The target, a four helix bundle protein from Bacteroidota: MKKPSICFDKSIEFSLAIIKCTSRIAKEKHEYTMTKQLLRSGTSIGANISEGIYAQSKPDFIHKYSIALKEAKESSYWLKLLIDTNYLNKSEPENLTRLNNDLINLLSTSIRTAKENLKKSNSSTK

The starting design, a 64-residue minibinder: MRRIREFFGSREEFAFFLAALREQYPGKPEEALREFGFTPEEIRSIDEEERRLGERAFRRLERR

In silico complex, binder last:
């Protein structure tokens, strides 16, 4: 049995919540520009975490997690716009923002640790 | 014409999105894509391998 990845599990939860909220906004408010961008960035986080988990090298892991972090930060931007334009109601923004912030923190920490470990590995013979 | 997967940064990102979409909308992912404003031409560009790759990535913990 494979142990759960907290970062991946949160990315799944975020992806599903994003799909649900953007579908509702698109259908009810006919807003397609911000919702498509959030849809793309929000679901891409989990995709890149999954790629990083199965990475064959630490540089590949760092690369995929860095992409995931970039997507998480972009999702935060689109969430803020949807909140500030009142496309999202009060209860949805709290949960989505919490998940998004958790992902940013987890990804940042994982990347920092991996970069430190890579520097130790690269200090051997070259 | 632009394929829907080109809106995503990679084939793997798109495949994962499709799996998440099917989890949220079982049985009707193409209808959901239309509600997001993707065109019928964009939707027709989806292939079966993309669907399979995404399911494996999305559900990796469930196979164990």
């Amino acid at each position: 049995m494979k142990k759960p990845s907290i970062c991946f599990d949160k990315s799944i939860e975020f992806s599903l919540a994003i799909i649900k909220c953007t579908s509702r906004i698109a259908k009810e408010k006919h807003e397609y520009t911000m919702t498509k961008q959030l849809l793309r960035s929000g679901t891409s986080i989990g995709a890149n975490i999954s790629e990083g988990i199965y990475a064959q090298s630490k540089p590949d892991f760092i690369h995929k997690y860095s992409i995931a972090l970039k997507e998480a930060k972009e999702s935060s931007y689109w969430l803020k716009l949807l909140i500030d334009t009142n496309y999202l109601n009060k209860s949805e923004p709290e949960n989505l923002t919490r998940l998004n912030n958790d992902l940013i923190n987890l990804l940042s920490t994982s990347i920092r640790t991996a970069k430190e470990n890579l520097k130790k590995s690269n200090s051997s013979t070259k | 014409m632009r394929r829907i997967r080109e809106f995503f940064g990679s084939r793997e990102e798109f495949a994962f999105f499709l799996a998440a979409l099917r989890e949220q909308y079982p049985g009707k992912p193409e209808e959901a894509l239309r509600e997001f404003g993707f065109t019928p031409e964009e939707i027709r560009s989806i292939d079966e391998e993309e669907r399979r790759l995404g399911e494996r990535a999305f559900r990796r913990l469930e196979r164990r």

Let's begin with the site, which is mostly helical. The target offers a hydrophobic stretch made of Phe8, Ile12, Leu16 and Ile19, along with Leu39, Thr43 and the small residues Gly46 and Ala47. Among its polar residues are Ser23, Lys36, Arg40, Ser44, Asn48 and Glu51.

The binder lays its first helix across this surface, presenting Phe16, Phe17 and Leu21. Its second helix contributes Phe36, and its fourth brings Leu61 against target Phe8. All the structures and outcomes we'll discuss are predictions from a model, and none has been tested in the laboratory. We compare each mutant with the baseline, meaning the best design so far.

## Arg60Glu

We start in the binder's fourth helix with Arg60Glu, and predicted binding is improved. The arginine rests against target Tyr54, whereas the glutamate has no lasting partner. Elsewhere, binder Phe16 gains target Thr43, and binder Leu61 and Arg64 replace Phe58 against target Ile12. The benefit may therefore be indirect, through how the helix settles. This mutant becomes the baseline.

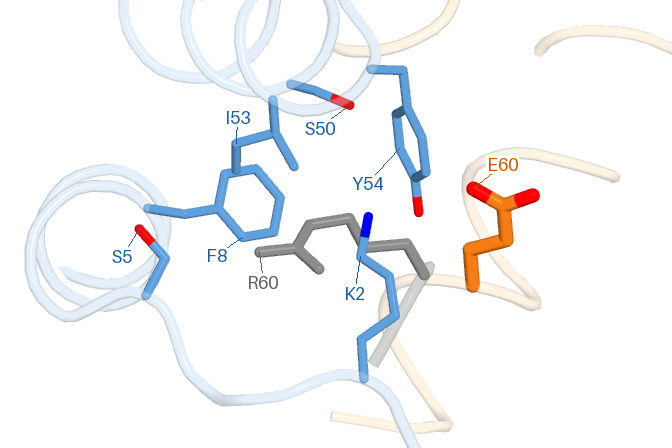
Arg60Glu near target Tyr54, with the old side chain in gray, the new one in orange and target residues in blue. In every panel, a dashed line is a polar contact in that particular model; the discussion ignores those that don't recur across predictions.

## Glu35Asn

With Glu35Asn, in the second helix, the design is far less likely to bind, by the model. Glutamate hydrogen-bonds to target Ser23, while the shorter asparagine touches target Lys27 instead. The backbone of binder Gly37 also loses its hydrogen bond to target Lys36. Asparagine is a poor helix former, so a local disturbance may matter more than the missing bond to Ser23.

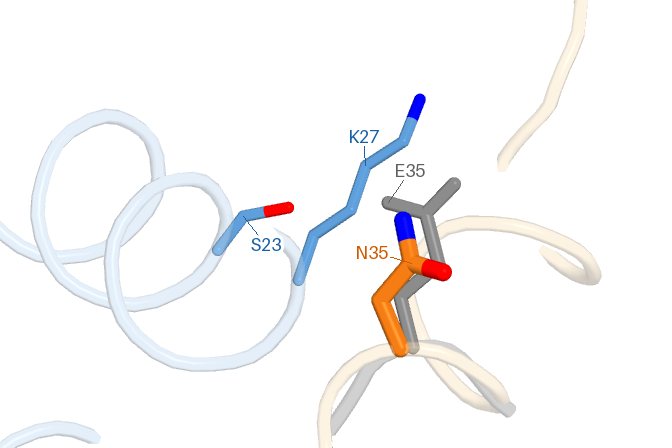
Glu35Asn beside target Ser23 and Lys27.

## Phe17Asn

Now to the first helix, where Phe17Asn is computed to be strongly unfavorable. The phenylalanine ring lies against target Leu39 and Thr43. With a small, polar asparagine there, the model cannot place the binder reliably, which suggests that the ring is a hydrophobic anchor. We keep Phe17.

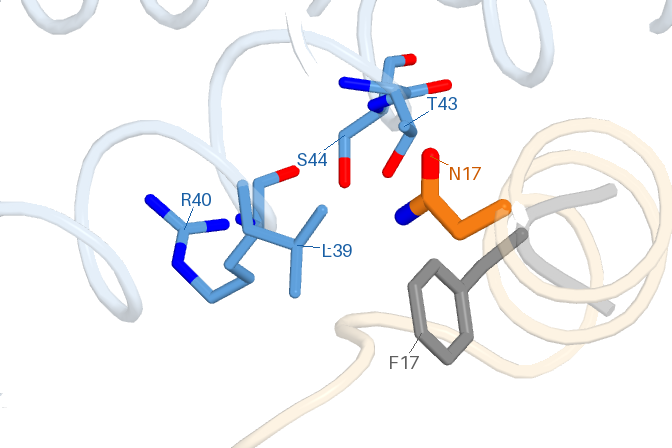
Phe17Asn laid onto the earlier design's pose, near target Leu39 and Thr43.

## Glu62Phe

Back in the fourth helix, Glu62Phe makes the design more likely to bind, by the model. Glutamate has no stable contact here, but phenylalanine reaches target Ile12. Binder Leu61 and Arg64 let go of that residue, and binder Tyr25 leaves target Ile19. Covering hydrophobic surface with a large ring plausibly outweighs those losses, and we carry Phe62 forward.

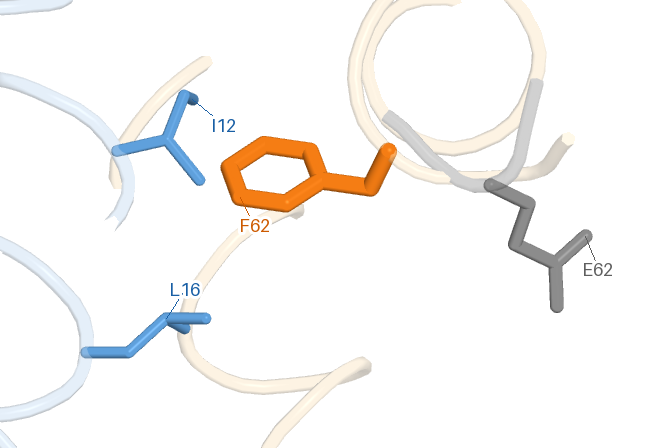
Glu62Phe with target Ile12 and Leu16.

## Phe38Ile and Leu61Ala

Next we combine Phe38Ile, in a loop, with Leu61Ala, in the fourth helix, and predicted binding is sharply reduced. In the baseline, Phe38 touches target Lys36, and Leu61 touches target Phe8 and Ser50. The mutant has no trustworthy placement on the target. Both side chains shrink, so lost packing is a reasonable guess, but we can't assign it to either mutation. Neither is kept.

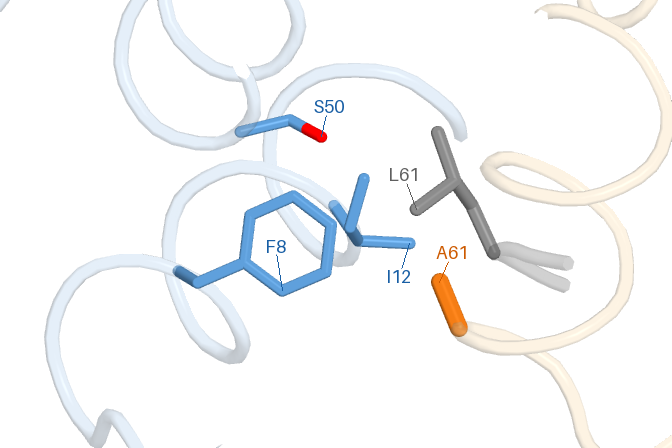
Leu61Ala near target Phe8, Ile12 and Ser50.

## Glu23Lys and Gln24Val

Two neighboring mutations in the first helix, Glu23Lys and Gln24Val, are together computed to be favorable. Binder position 23 touches target Leu16 with either charge. At position 24, glutamine contacts target Ile19 and hydrogen-bonds to the backbone of Leu16. Valine gives up that bond and nestles against target Leu16, Ile19 and Lys20.

Binder Leu21 and Leu61 also regain target Ile19 and Ile12, respectively. A better hydrophobic fit seems likely, though the credit belongs to the pair. Both join the baseline.

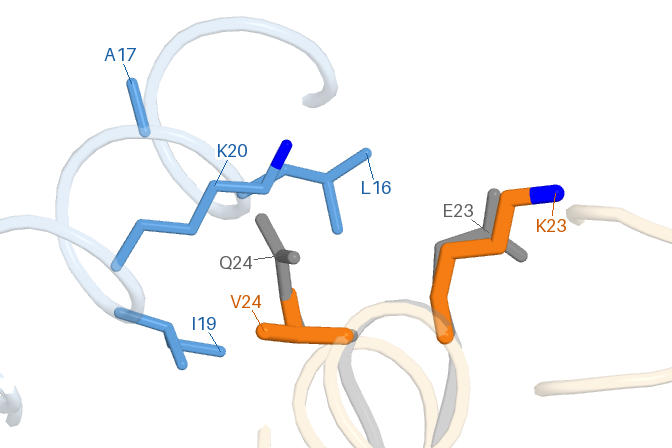
Gln24Val and Glu23Lys with target Leu16, Ile19 and Lys20.

## Glu12Leu

Earlier in that helix, Glu12Leu leaves predicted binding essentially unchanged. The glutamate sits near target Glu51, so you might expect relief from removing a like charge. Leucine does that and contacts target Ala47 too, but binder Glu13 loses its hydrogen bond to target Ser44. Gains and losses may cancel, and the baseline stands.

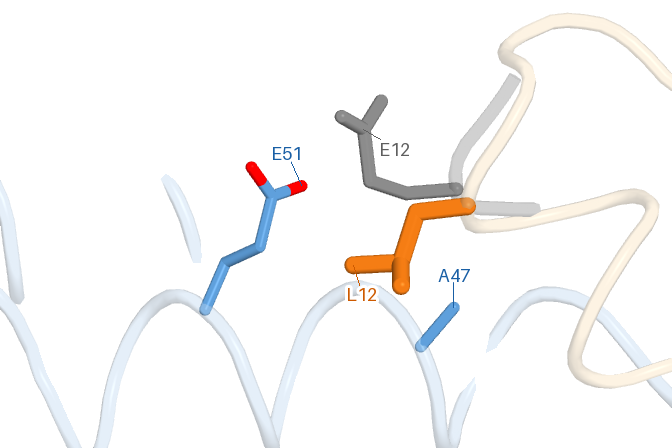
Glu12Leu beside target Ala47 and Glu51.

## Glu35Gln

Glu35Gln, in the second helix, is computed to be neutral and is not kept. Glutamine has the reach of glutamate and preserves the hydrogen bond to target Ser23. The negative charge appears dispensable, so its removal is unlikely to explain the asparagine result.

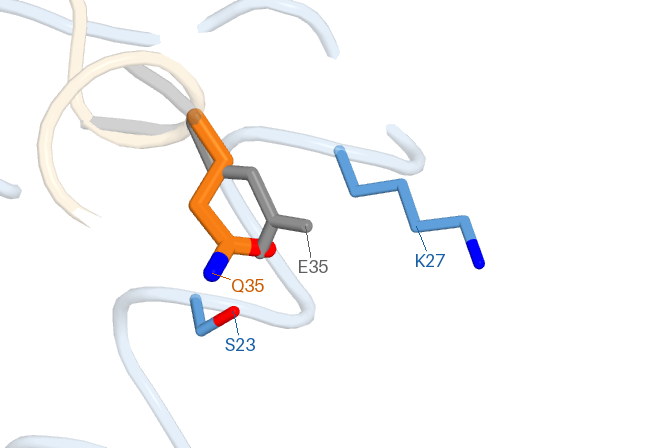
Glu35Gln with target Ser23 and Lys27.

## Phe62Leu

The Phe62Leu mutant is about as likely to bind as the baseline, by the model. The ring by now touches both Ile12 and Leu16 of the target, while leucine reaches only Ile12. A hydrophobic side chain on Ile12 may be enough, aromatic or otherwise. Phe62 stays.

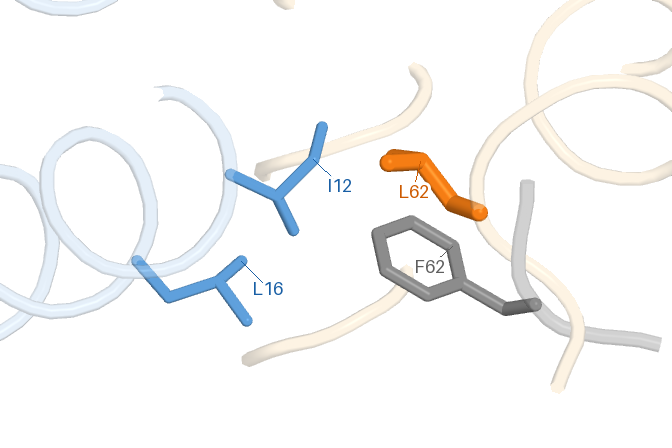
Phe62Leu near target Ile12 and Leu16.

## Phe17Arg

We return to the first helix with Phe17Arg, and predicted binding is greatly reduced. Arginine still touches target Thr43, and it hydrogen-bonds to Thr43, Ser44 and the backbone of Arg40. However, the ring's contact with target Leu39 is gone, and binder Glu13 loses target Ser44. The new bonds apparently cannot pay for putting a charge where a hydrophobic ring fits.

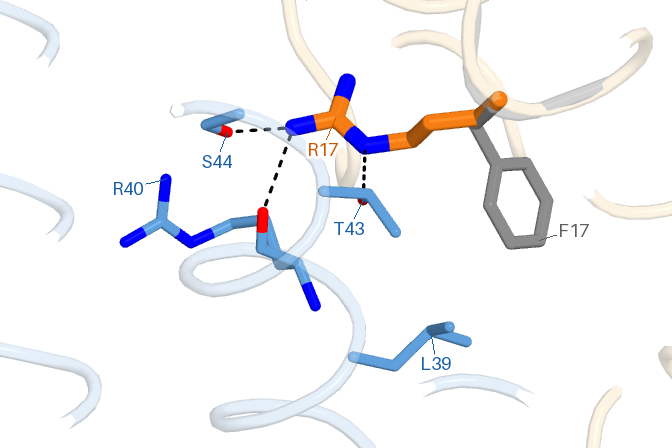
Phe17Arg among target Leu39, Arg40, Thr43 and Ser44.

## Tyr25His

In the loop after the first helix, Tyr25His leaves predicted binding about the same. Either ring can hydrogen-bond to target Ser23, and we stay with tyrosine. Notice that binder Glu35 loses its own bond to that serine at no evident cost.

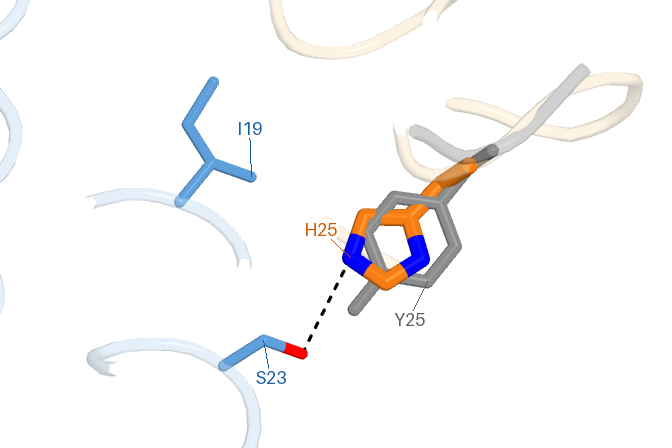
Tyr25His beside target Ile19 and Ser23.

## Phe17Glu

Phe17Glu is computed to be unfavorable. Glutamate touches target Thr43 and hydrogen-bonds to it, but misses Leu39, and binder Glu13 again loses target Ser44. Neutral, positive and negative polar replacements have all fallen short, which points to a need for hydrophobic bulk here.

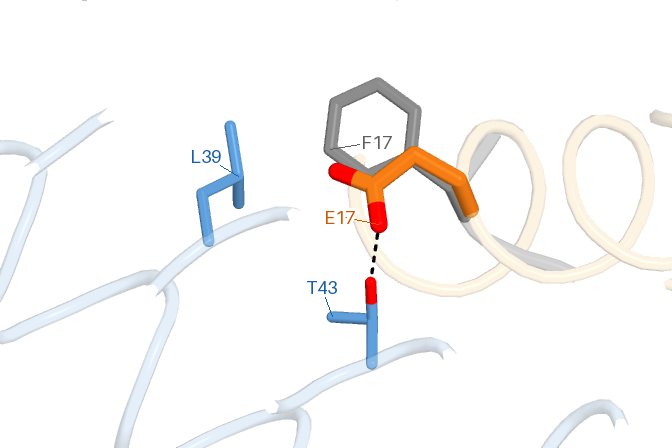
Phe17Glu with target Leu39 and Thr43.

## Leu61Ala

Taken alone, Leu61Ala leaves predicted binding roughly unchanged, and leucine stays. Alanine still touches target Phe8, though it loses Ile12. This casts suspicion on Phe38Ile, or on the combination, in the earlier double mutant. The baseline has changed since then, so the comparison is imperfect.

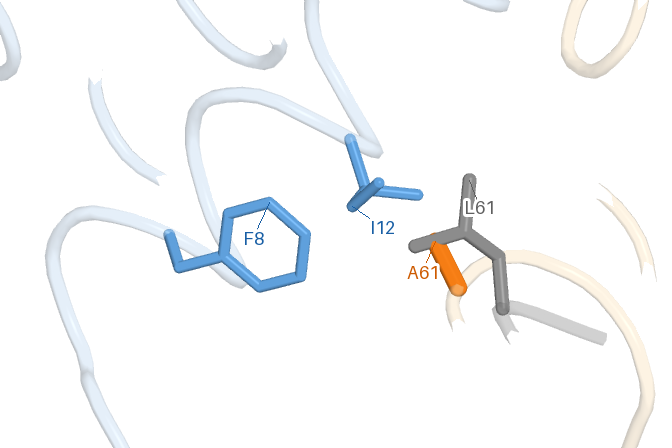
Leu61Ala beside target Phe8 and Ile12.

## Leu21Ile and Leu61Ile

Leu21Ile and Leu61Ile, in the first and fourth helices, are together computed to be neutral. Binder position 21 holds on to target Ile19, and position 61 to target Phe8 and Ile12. These contacts seem tolerant of different side-chain branching. We keep both leucines.

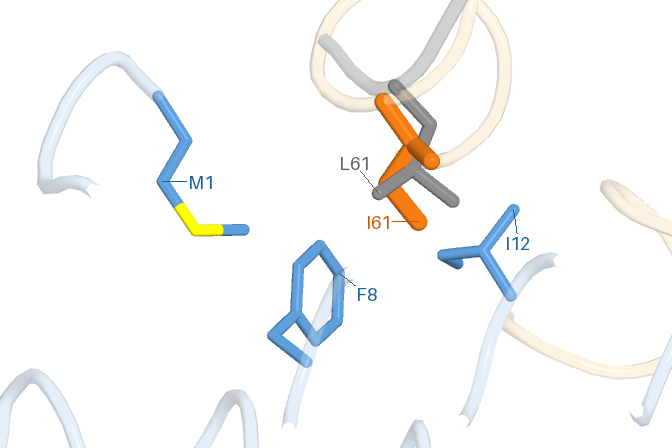
Leu61Ile with target Met1, Phe8 and Ile12.

## Phe38Tyr

With the loop mutation Phe38Tyr, the design is about equally likely to bind, by the model. Tyrosine lies against target Lys36 just as phenylalanine does. A flat ring suits the hydrocarbon stem of a lysine, and the added hydroxyl brings no apparent advantage, so the baseline holds.

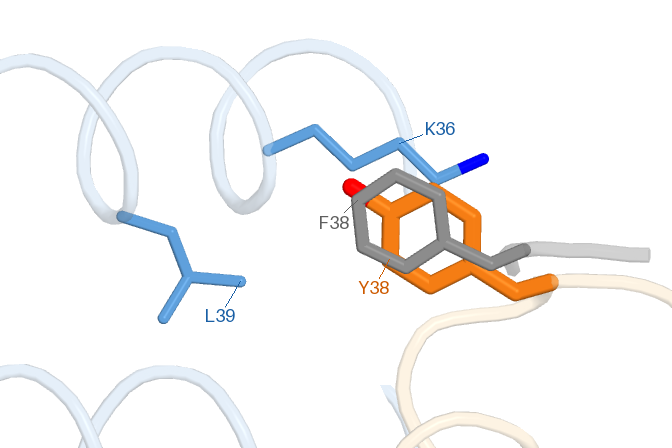
Phe38Tyr near target Lys36 and Leu39.

## Leu21Arg

Leu21Arg adds a charge to the first helix, and predicted binding is essentially unchanged. Leucine sits against target Ile19, which arginine only grazes. Other contacts shift in both directions, and we keep leucine. Binder position 21 looks much more forgiving than position 17.

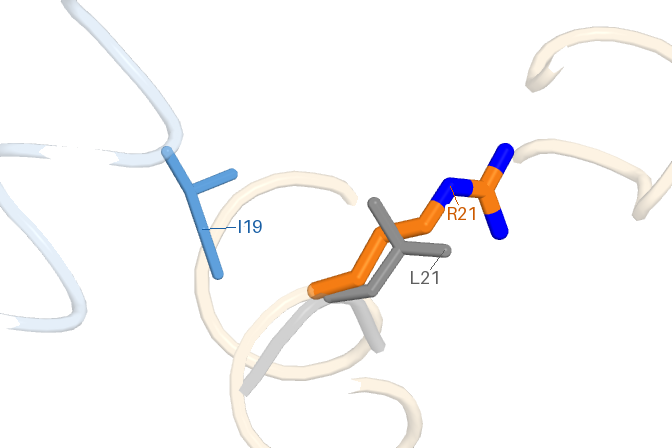
Leu21Arg beside target Ile19.

## Leu21Phe and Arg64Ser

Pairing Leu21Phe with Arg64Ser, at the binder's C-terminus, is computed to be neutral. Phenylalanine meets target Ile19 as leucine does, and neither residue at position 64 engages the target consistently. The larger ring finds no additional partner, and neither mutation is carried forward.

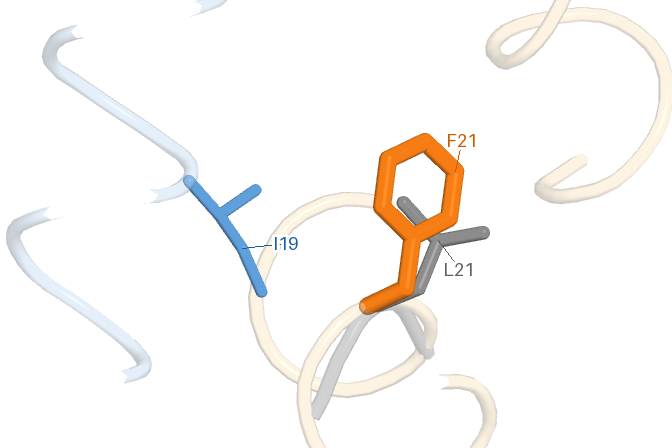
Leu21Phe with target Ile19.

## Glu13Lys

The charge reversal Glu13Lys, in the first helix, leaves predicted binding about where it is. Glutamate hydrogen-bonds to target Ser44 and Asn48 but lies near the like charge of Glu71. Lysine keeps the contact with target Ala47 and trades those bonds for a salt bridge to Glu51. The two arrangements seem comparable, and Glu13 remains.

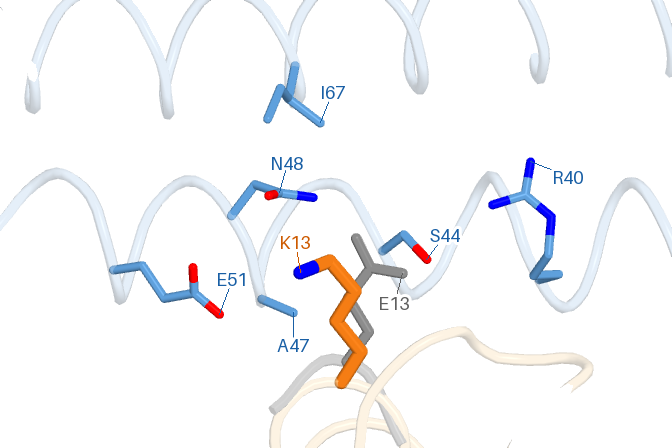
Glu13Lys among target Ser44, Ala47, Asn48 and Glu51.

## Lys23Glu and Glu35Ile

The mutant carrying Lys23Glu and Glu35Ile is about as likely to bind as the baseline, by the model, and is not kept. Binder position 23 still touches target Leu16, while isoleucine replaces the hydrogen bond to target Ser23 with packing against Ser23 and Lys27. Again that bond looks optional. The result also hints that Val24 drives the earlier gain, although no mutant isolates it.

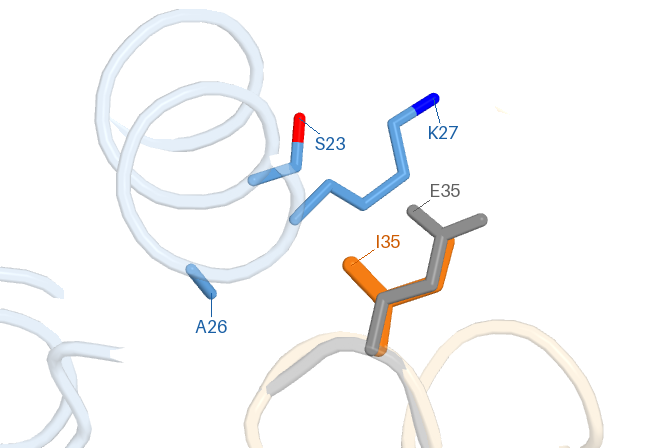
Glu35Ile near target Ser23, Ala26 and Lys27.

## What this target wants

The best design carries Glu23Lys, Gln24Val, Arg60Glu and Glu62Phe: MRRIREFFGSREEFAFFLAALRKVYPGKPEEALREFGFTPEEIRSIDEEERRLGERAFRELFRR

Its predicted binding is greatly improved over the start, and the model is confident about its interface.

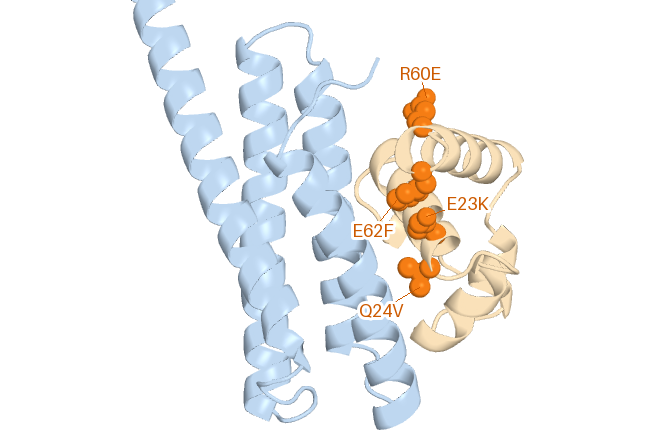
The whole final complex, with the target in pale blue, the binder in pale orange and side chains that differ from the start as orange spheres.

So what should you take away? The predictions favor broad hydrophobic coverage. The clearest case is binder Phe17 on target Leu39 and Thr43. They also favor phenylalanine or leucine at binder position 62 against target Ile12, and probably valine at 24 against target Leu16, Ile19 and Lys20. Binder Phe16 and Phe36 make extensive contacts too, but no mutant tests them.

Elsewhere on the binder, the model accepts either aromatic residue tried at 38 and either hydrogen-bonding ring at 25, and it prefers glutamate to arginine at 60. Positions 12, 13, 21 and 61 allow some freedom.

The predictions argue against asparagine at 35, against shrinking 38 and 61 together, and against polar or charged residues at 17, even when they bring new hydrogen bonds.